# Side-chain recognition between a minibinder and a monooxygenase

The target was a monooxygenase from Alphaproteobacteria, possibly a single domain of it.

Target sequence: MSGFYVLAVPEFASLIDAAIKSGASKVHPRRGYYQLVEFDSEIEIWRRDTHMNEAVWYGCLTGGLDGKIAHFDADRLKLVATNEPILGAASA

Starting binder sequence: SSLTPKETLQEVLKLLQAAAADPAKNLVGKQEKMIDLMKDDDYSKVKLMHPNMERFLEKVKAQPKINEAKVKEQLNLFIAQAKLGIKELSQ

Folding the sequences together gives this model.
């Protein structure tokens, strides 16, 4: 599974919508204060589609990422799938 | 004890950069200090950073062994966020 965790606050609601538009494979219901957004092999999201300023935009992945950053600048982010656990949960 | 939001982000940036330089040595102590600095700040960009920093610390503490490259990747995202917040407050 590859995906990223979005803090469930109004400032990030547009990121969820942009991820759906960009082909996210699943958006999970909120668990605690976060929503998990899954993608299959890759996902590319443009900041213009989120209506975020840069300071908010660079926070898009700071809730956690199970994947690899292929590109991330002021205009777009591109994530690719990985099988490697990254900052995983407690061992289970 | 009452830093402006800009001063808070400047101190947070310093701590982030120290943590990124040597995460094995500096990460947990610096993260705890950053969380403490941010917890009472009402500036919206600090309020967005704070819960993600808490989650990041929880995930780091929960792992028996951390992936330093992935930790540095996350720290660089926080660094970018802090720098842009400081730039916004400087205008």
């Amino acid at each position: 599974m590859s995906g990223f965790y979005v803090l469930a606050v109004p400032e990030f609601a547009s990121l969820i919508d942009a991820a759906i538009k960009s082909g996210a494979s699943k958006v999970h219901p909120r668990r605690g204060y976060y929503q998990l957004v899954e993608f299959d092999s890759e996902i590319e999201i443009w900041r213009r589609d989120t209506h975020m300023n840069e300071a908010v935009w660079y926070g898009c992945l700071t809730g956690g990422l199970d994947g690899k950053i292929a590109h991330f600048d002021a205009d777009r982010l591109k994530l690719v799938a990985t099988n490697e656990p990254i900052l995983g949960a407690a061992s289970a | 004890s009452s830093l402006t939001p800009k001063e808070t982000l400047q101190e947070v940036l310093k701590l982030l950069q120290a943590a990124a330089a040597d995460p094995a040595k500096n990460l947990v102590g610096k993260q705890e200090k950053m969380i403490d600095l941010m917890k009472d700040d009402d500036y919206s960009k600090v309020k967005l950073m704070h819960p993600n920093m808490e989650r990041f610390l929880e995930k780091v503490k929960a792992q028996p062994k951390i992936n330093e490259a992935k930790v540095k990747e996350q720290l660089n995202l926080f660094i970018a966020q802090a720098k842009l917040g400081i730039k916004e407050l400087s205008q």

All structures and binding effects described here were computed predictions, and none was measured.

## 1. Positions 48 and 84

The first design combined L to I at position 48 with L to A at position 84, and predicted affinity increased greatly. In binder helix 3, I48 kept leucine's contacts with target E11 and V56 and also reached F12. In helix 4, A84 still touched target E54 and A55 but gave up Y58, against which binder Q81 now packed, while binder E88 gained a hydrogen bond to target N53. The smaller residue may have let helix 4 settle closer, although neither replacement was tested alone. Both entered the parent sequence.

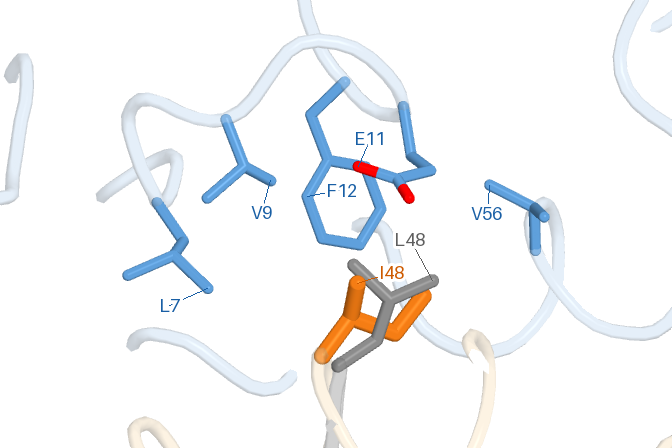
L to I at position 48 is shown near target E11, F12 and V56, with the old side chain gray, the new one orange and target residues blue. Here and below, any dashes link polar atoms that lie close in one sampled model; the text counts only contacts that most of the models share.

## 2. Position 44

With S to T at position 44, predicted affinity was lower. This helix 3 serine had only grazed target E11, whereas threonine, with its extra methyl group, packed against it. The added contact did not explain the decrease, and serine was retained.

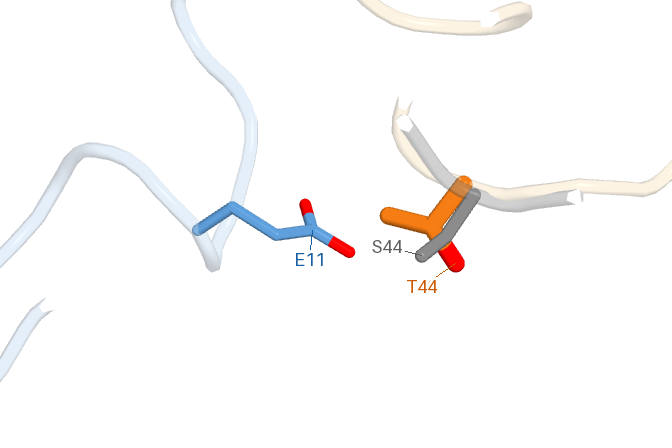
S to T at position 44 is shown beside target E11.

## 3. Positions 84 and 87

Pairing A to S at position 84 with K to T at position 87 gave a much poorer predicted binder. In helix 4, S84 hydrogen-bonded to the backbone of target A55 but no longer touched E54, and T87 lost lysine's salt bridge to that same glutamate. The new bond apparently could not offset the withdrawal from E54, and the parent sequence stood.

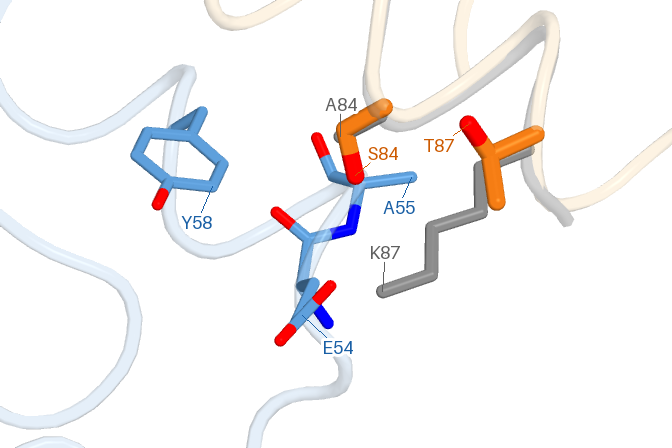
A to S at position 84 and K to T at position 87 appear with target E54, A55 and Y58.

## 4. Positions 63 and 80

Predicted affinity decreased with Q to W at position 63 and A to Y at position 80. The loop tryptophan added target G88 to glutamine's contact with L87, and the helix 4 tyrosine met target Y58, as alanine had. However, binder K70 lost its hydrogen bond to the target G67 backbone, and binder E73 left target I69. The bulky rings may have displaced helix 4; neither was kept.

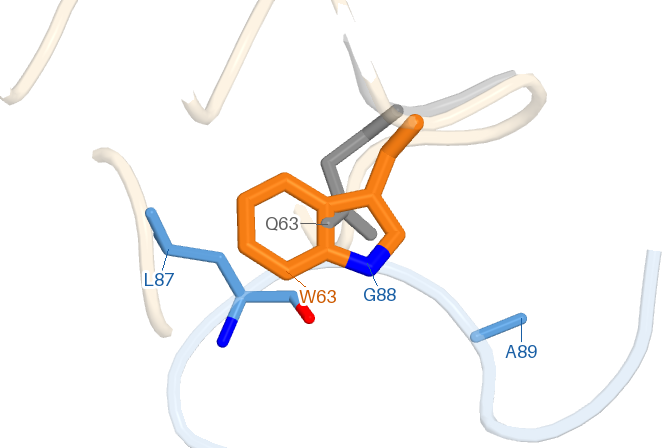
Q to W at position 63 is shown with target L87, G88 and A89.

## 5. Positions 63 and 73

A design carrying Q to Y at position 63 and E to V at position 73 had much lower predicted affinity and was set aside. The loop glutamine had rested on target L87 and the helix 4 glutamate on target I69, but neither successor made a lasting contact. Binder K70 traded its bond to target G67 for a salt bridge with target E84, seemingly too little compensation.

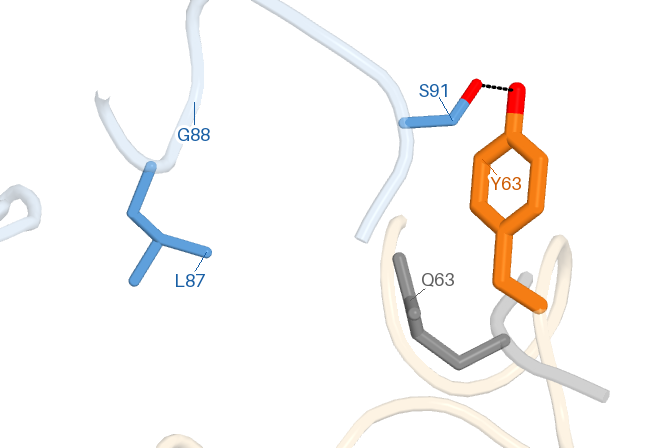
Q to Y at position 63 appears with target L87, G88 and S91.

## 6. Position 78

The single replacement F to I at position 78 decreased predicted affinity sharply. Phenylalanine in helix 4 had lain against target T62, and the isoleucine design could not be placed reliably on the target. A shorter, branched side chain probably could not supply the ring's broad packing surface, and F78 stayed.

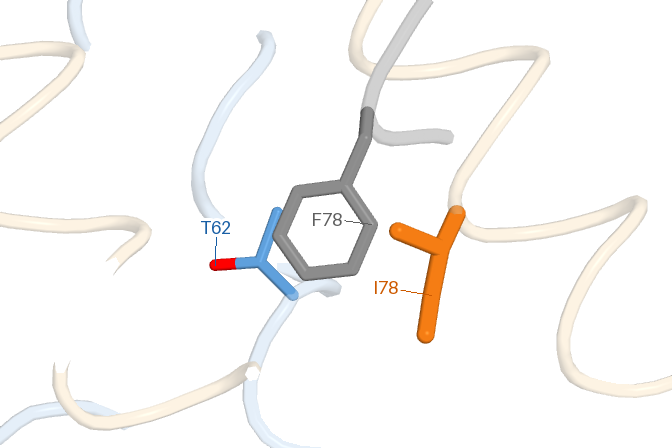
F to I at position 78 is shown with target T62.

## 7. Positions 77 and 84

Together, L to F at position 77 and A to H at position 84 made a much poorer predicted binder. In helix 4, F77 kept target L61 and I69 but exchanged F72 for L65, while binder H84 hydrogen-bonded to target E54 and touched A55 and Y58. Binder Q63, K70 and E73 all lost contacts, suggesting that one or both rings were too bulky. Neither was retained.

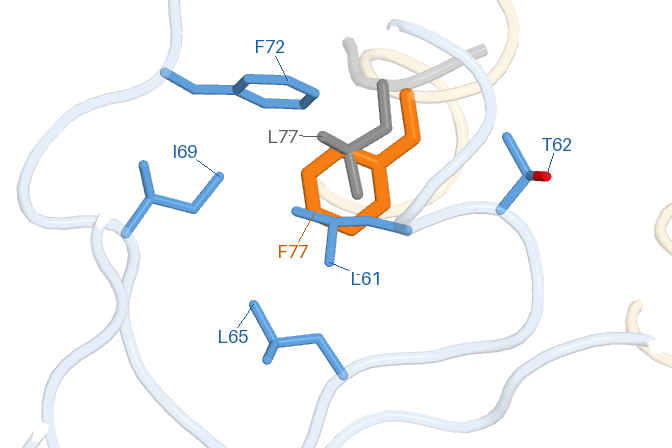
L to F at position 77 appears among target L61, L65, I69 and F72.

## 8. Position 52

Predicted affinity was far lower after N to T at position 52. The helix 3 asparagine had hydrogen-bonded to target Y34 and T62 and packed against T62 and G63. Threonine kept only the T62 packing, and binder Q63, K70 and E73 again lost contacts. Its hydroxyl probably lacked the reach and geometry of the amide, so N52 remained.

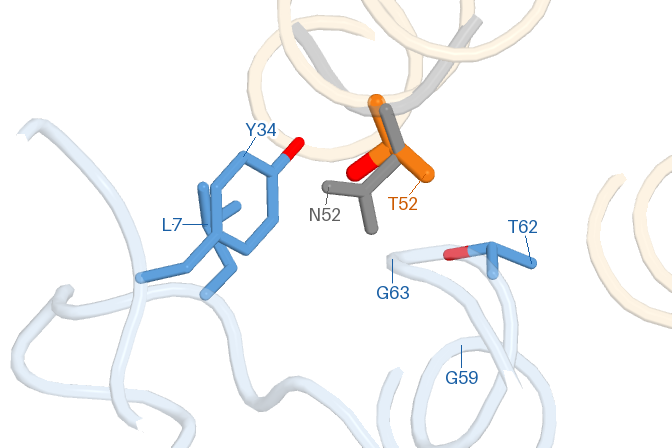
N to T at position 52 is shown with target Y34, T62 and G63.

## 9. Position 51

The replacement P to D at position 51 lowered predicted affinity and was dropped. In helix 3, aspartate preserved both the packing on target L7 and the main-chain hydrogen bond to target Y34. Contacts elsewhere shifted, with binder I48 moving from target V56 to L7, but gave no clear explanation. Placing a charge against leucine may have been costly.

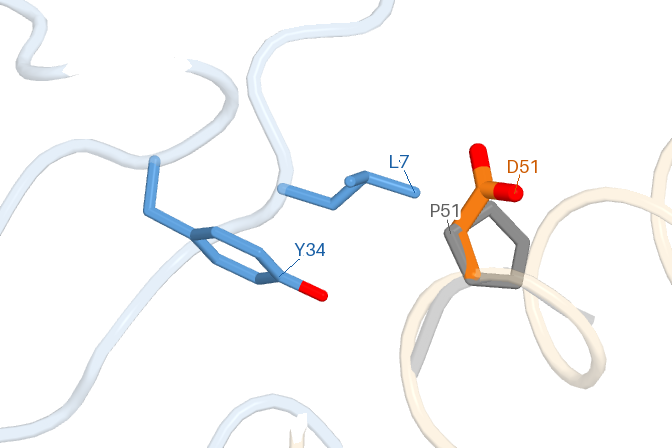
P to D at position 51 appears beside target L7 and Y34.

## 10. Position 45

With K to V at position 45, predicted affinity increased. The helix 3 lysine had lain across target A55 and V56, whereas valine touched only A55. Binder I48 moved from target E11 and V56 to L7, and binder Q63 left target L87. A compact, uncharged side chain plausibly suited this nonpolar patch despite its smaller footprint. V45 joined the parent sequence.

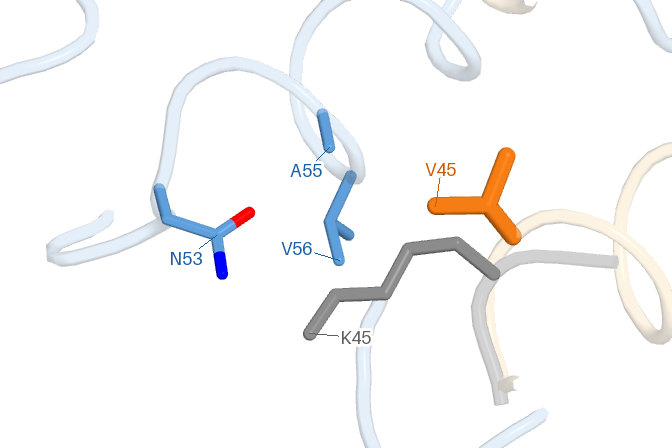
K to V at position 45 is shown with target N53, A55 and V56.

## 11. Positions 55 and 78

Combining R to H at position 55 with F to Y at position 78 gave a poorer predicted binder. In helix 3, histidine kept target Y34 but lost arginine's contact with Y5 and its bond to the G63 backbone. Binder Y78 added a hydrogen bond to the target T62 backbone, while binder P51 lost its bond to target Y34 and binder N52 its packing on G63. Either replacement could have loosened helix 3, and neither was kept.

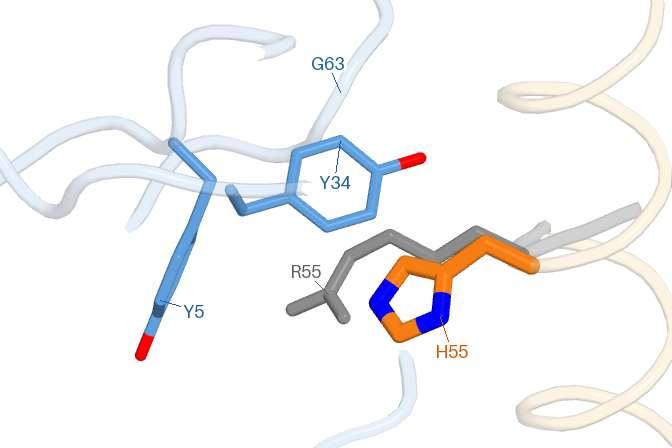
R to H at position 55 appears with target Y5, Y34 and G63.

## 12. Positions 52 and 73

Predicted affinity decreased greatly with N to Y at position 52 and E to F at position 73. No dependable model of the complex emerged. Binder E73 had no stable contact in this parent sequence, so suspicion fell on tyrosine crowding the asparagine's site at target Y34 and T62, though this was not isolated. Both were discarded.

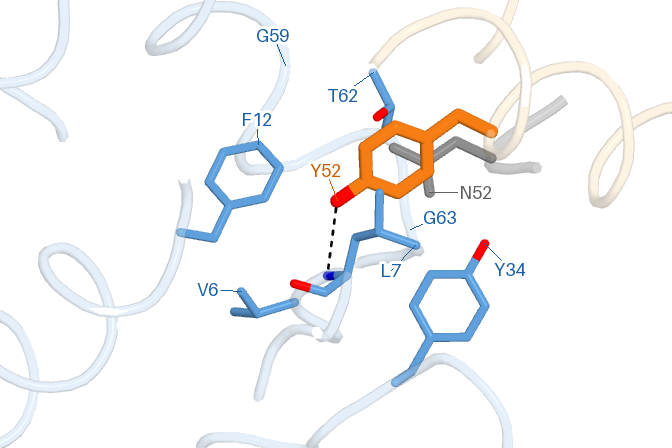
N to Y at position 52 is shown among target L7, F12, Y34, T62 and G63.

## 13. Positions 44 and 81

The design with S to T at position 44 and Q to F at position 81 was a better predicted binder. In helix 4, phenylalanine gave up glutamine's hydrogen bonds to target T62 and the A55 backbone and lay across Y58, G59 and T62, while binder A80 left Y58. Glycine leaves a hollow on a helix surface that a flat ring can cover. Binder T44 again met target E11; since it had been unfavorable alone in an earlier parent sequence, F81 was the likelier source of the gain. Both were carried forward.

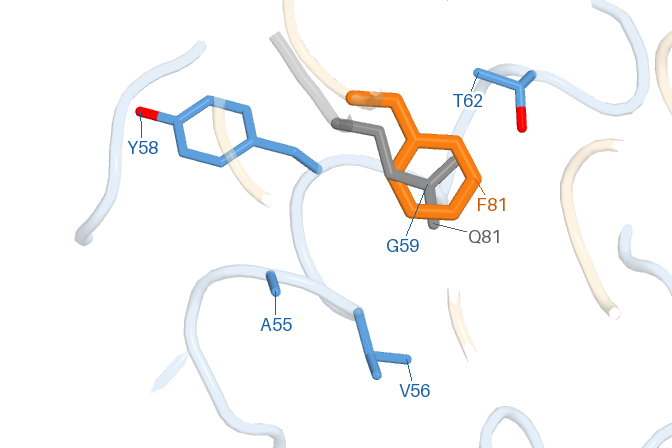
Q to F at position 81 appears with target A55, Y58, G59 and T62.

## 14. Positions 51 and 64

Predicted affinity was essentially unchanged by P to A at position 51 and P to D at position 64. Alanine reproduced proline's packing on target L7 and its main-chain bond to Y34, suggesting that the ring was dispensable. Binder loop position 64 made no persistent contact in either form. The parent sequence stood.

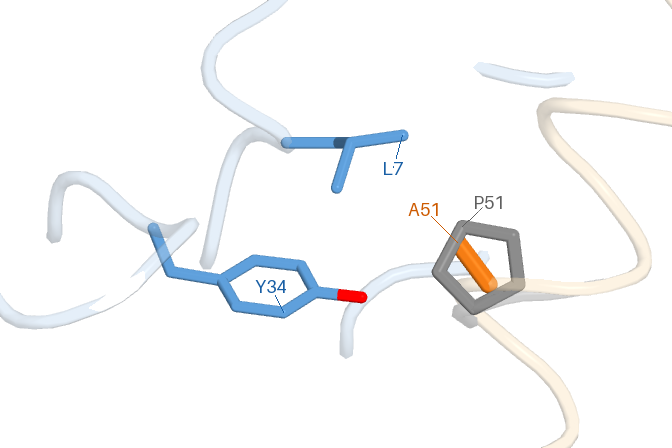
P to A at position 51 is shown beside target L7 and Y34.

## 15. Positions 52 and 74

With N to D at position 52 and Q to M at position 74, predicted affinity stayed about level. Aspartate, close to asparagine in shape, kept the hydrogen bonds to target Y34 and T62 and added main-chain bonds involving Y34 and G63. In helix 4, methionine exchanged glutamine's bond to the target T62 backbone for packing on T62 and G64. The effects may have been small or offsetting, and neither replacement was adopted.

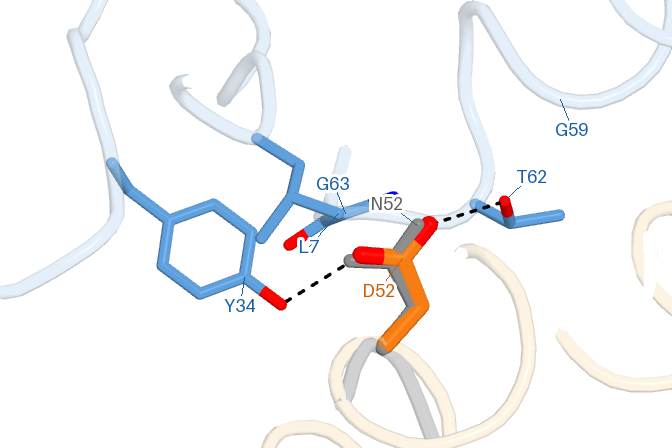
N to D at position 52 appears with target Y34, T62 and G63.

## 16. Positions 55 and 63

A comparable predicted binder resulted from R to F at position 55 and Q to L at position 63. Phenylalanine preserved the packing on target Y5 and Y34, and binder K59 took over hydrogen bonding to the target G63 backbone, perhaps covering for arginine. Leucine touched target L87 as well as G88. The parent sequence was retained.

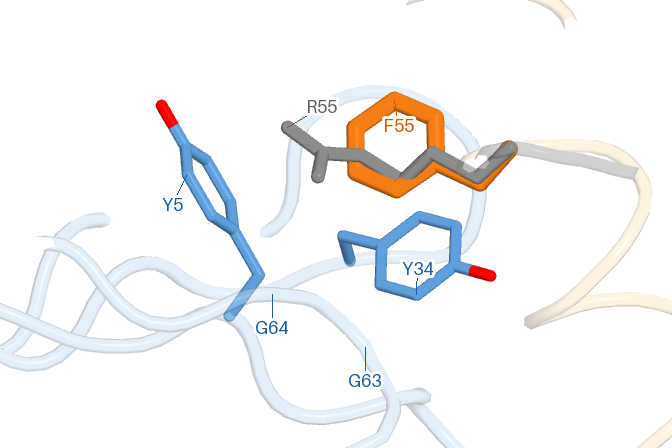
R to F at position 55 is shown with target Y5, Y34 and G63.

## 17. Positions 22 and 55

The replacements D to N at position 22 and R to H at position 55 left predicted affinity about the same and were not kept. Binder loop residue 22 had no settled contact before or after. Histidine lost target Y5 but held Y34 and, this time, the bond to the G63 backbone. This tolerance pointed to binder Y78 as the liability in design 11, although the parent sequences differed.

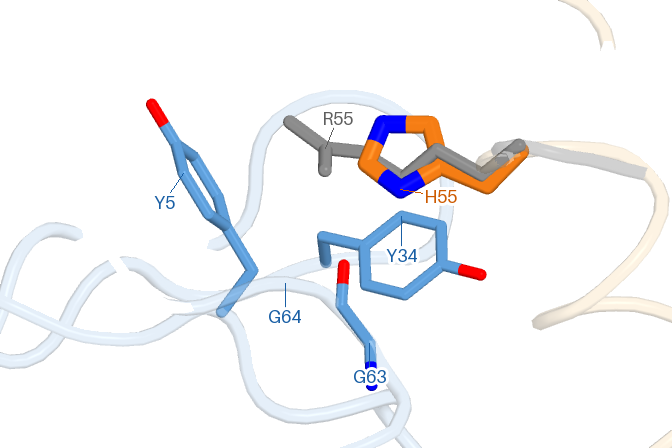
R to H at position 55 appears with target Y5, Y34, G63 and G64.

## 18. Positions 45 and 63

Predicted affinity was lower with V to F at position 45 and Q to H at position 63. Phenylalanine reached target V56 as well as A55, and histidine target L87 as well as G88. Despite these and other gains, binder K87 lost its salt bridge to target E54 and binder E88 its hydrogen bond to target N53. Those polar losses may have outweighed the added packing, and both replacements were dropped.

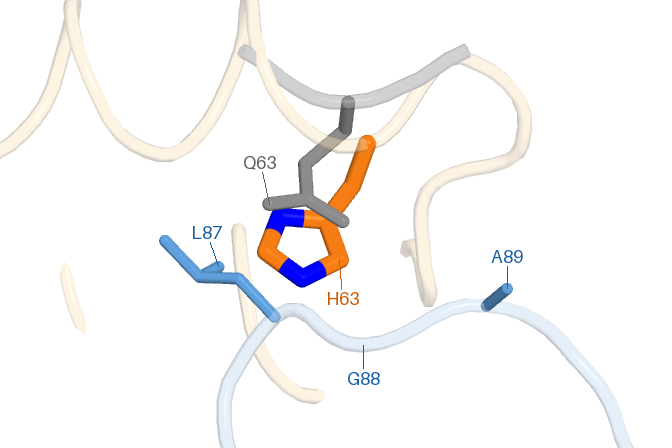
Q to H at position 63 is shown with target L87, G88 and A89.

## What the predictions favored

Design 13 was the best overall, with far higher predicted affinity than the start and a confidently modelled interface. It differed from the start by carrying T44, V45, I48, F81 and A84.

Final binder sequence: SSLTPKETLQEVLKLLQAAAADPAKNLVGKQEKMIDLMKDDDYTVVKIMHPNMERFLEKVKAQPKINEAKVKEQLNLFIAFAKAGIKELSQ

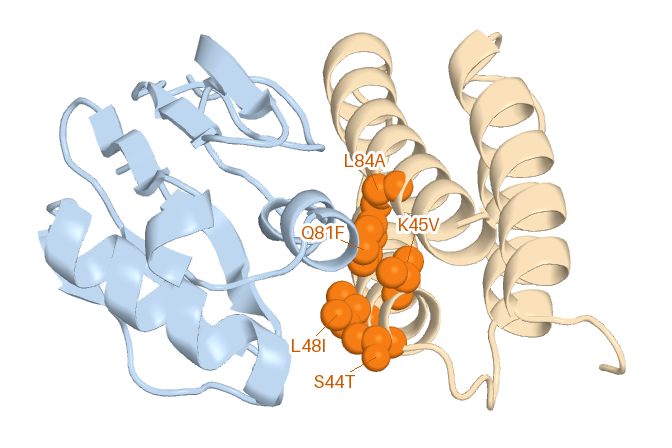
The final complex is shown with the target pale blue, the binder pale orange and the side chains that differ from the start as orange spheres.

In binder helix 3, the predictions favored compact nonpolar residues: valine at 45 against target A55, isoleucine at 48 against target L7 and F12, and proline or alanine at 51. Position 52 called for an asparagine-shaped side chain that could hydrogen-bond to target Y34 and T62. Position 55 accepted arginine or a ring against Y34.

In binder helix 4, they favored leucine at 77 against target L61, I69 and F72, and phenylalanines at 78 and 81 over the target surface formed by Y58, G59 and T62. Alanine suited position 84, with binder K87 and E88 free to reach target E54 and N53. Several of these preferences rested on paired replacements.

The predictions disfavored aspartate at binder position 51, threonine at 52 and isoleucine at 78, as well as designs that included new rings at 45, 52, 63, 77, 80 or 84. Added contacts alone did not ensure higher predicted affinity, particularly when existing hydrogen bonds or the salt bridge were lost elsewhere.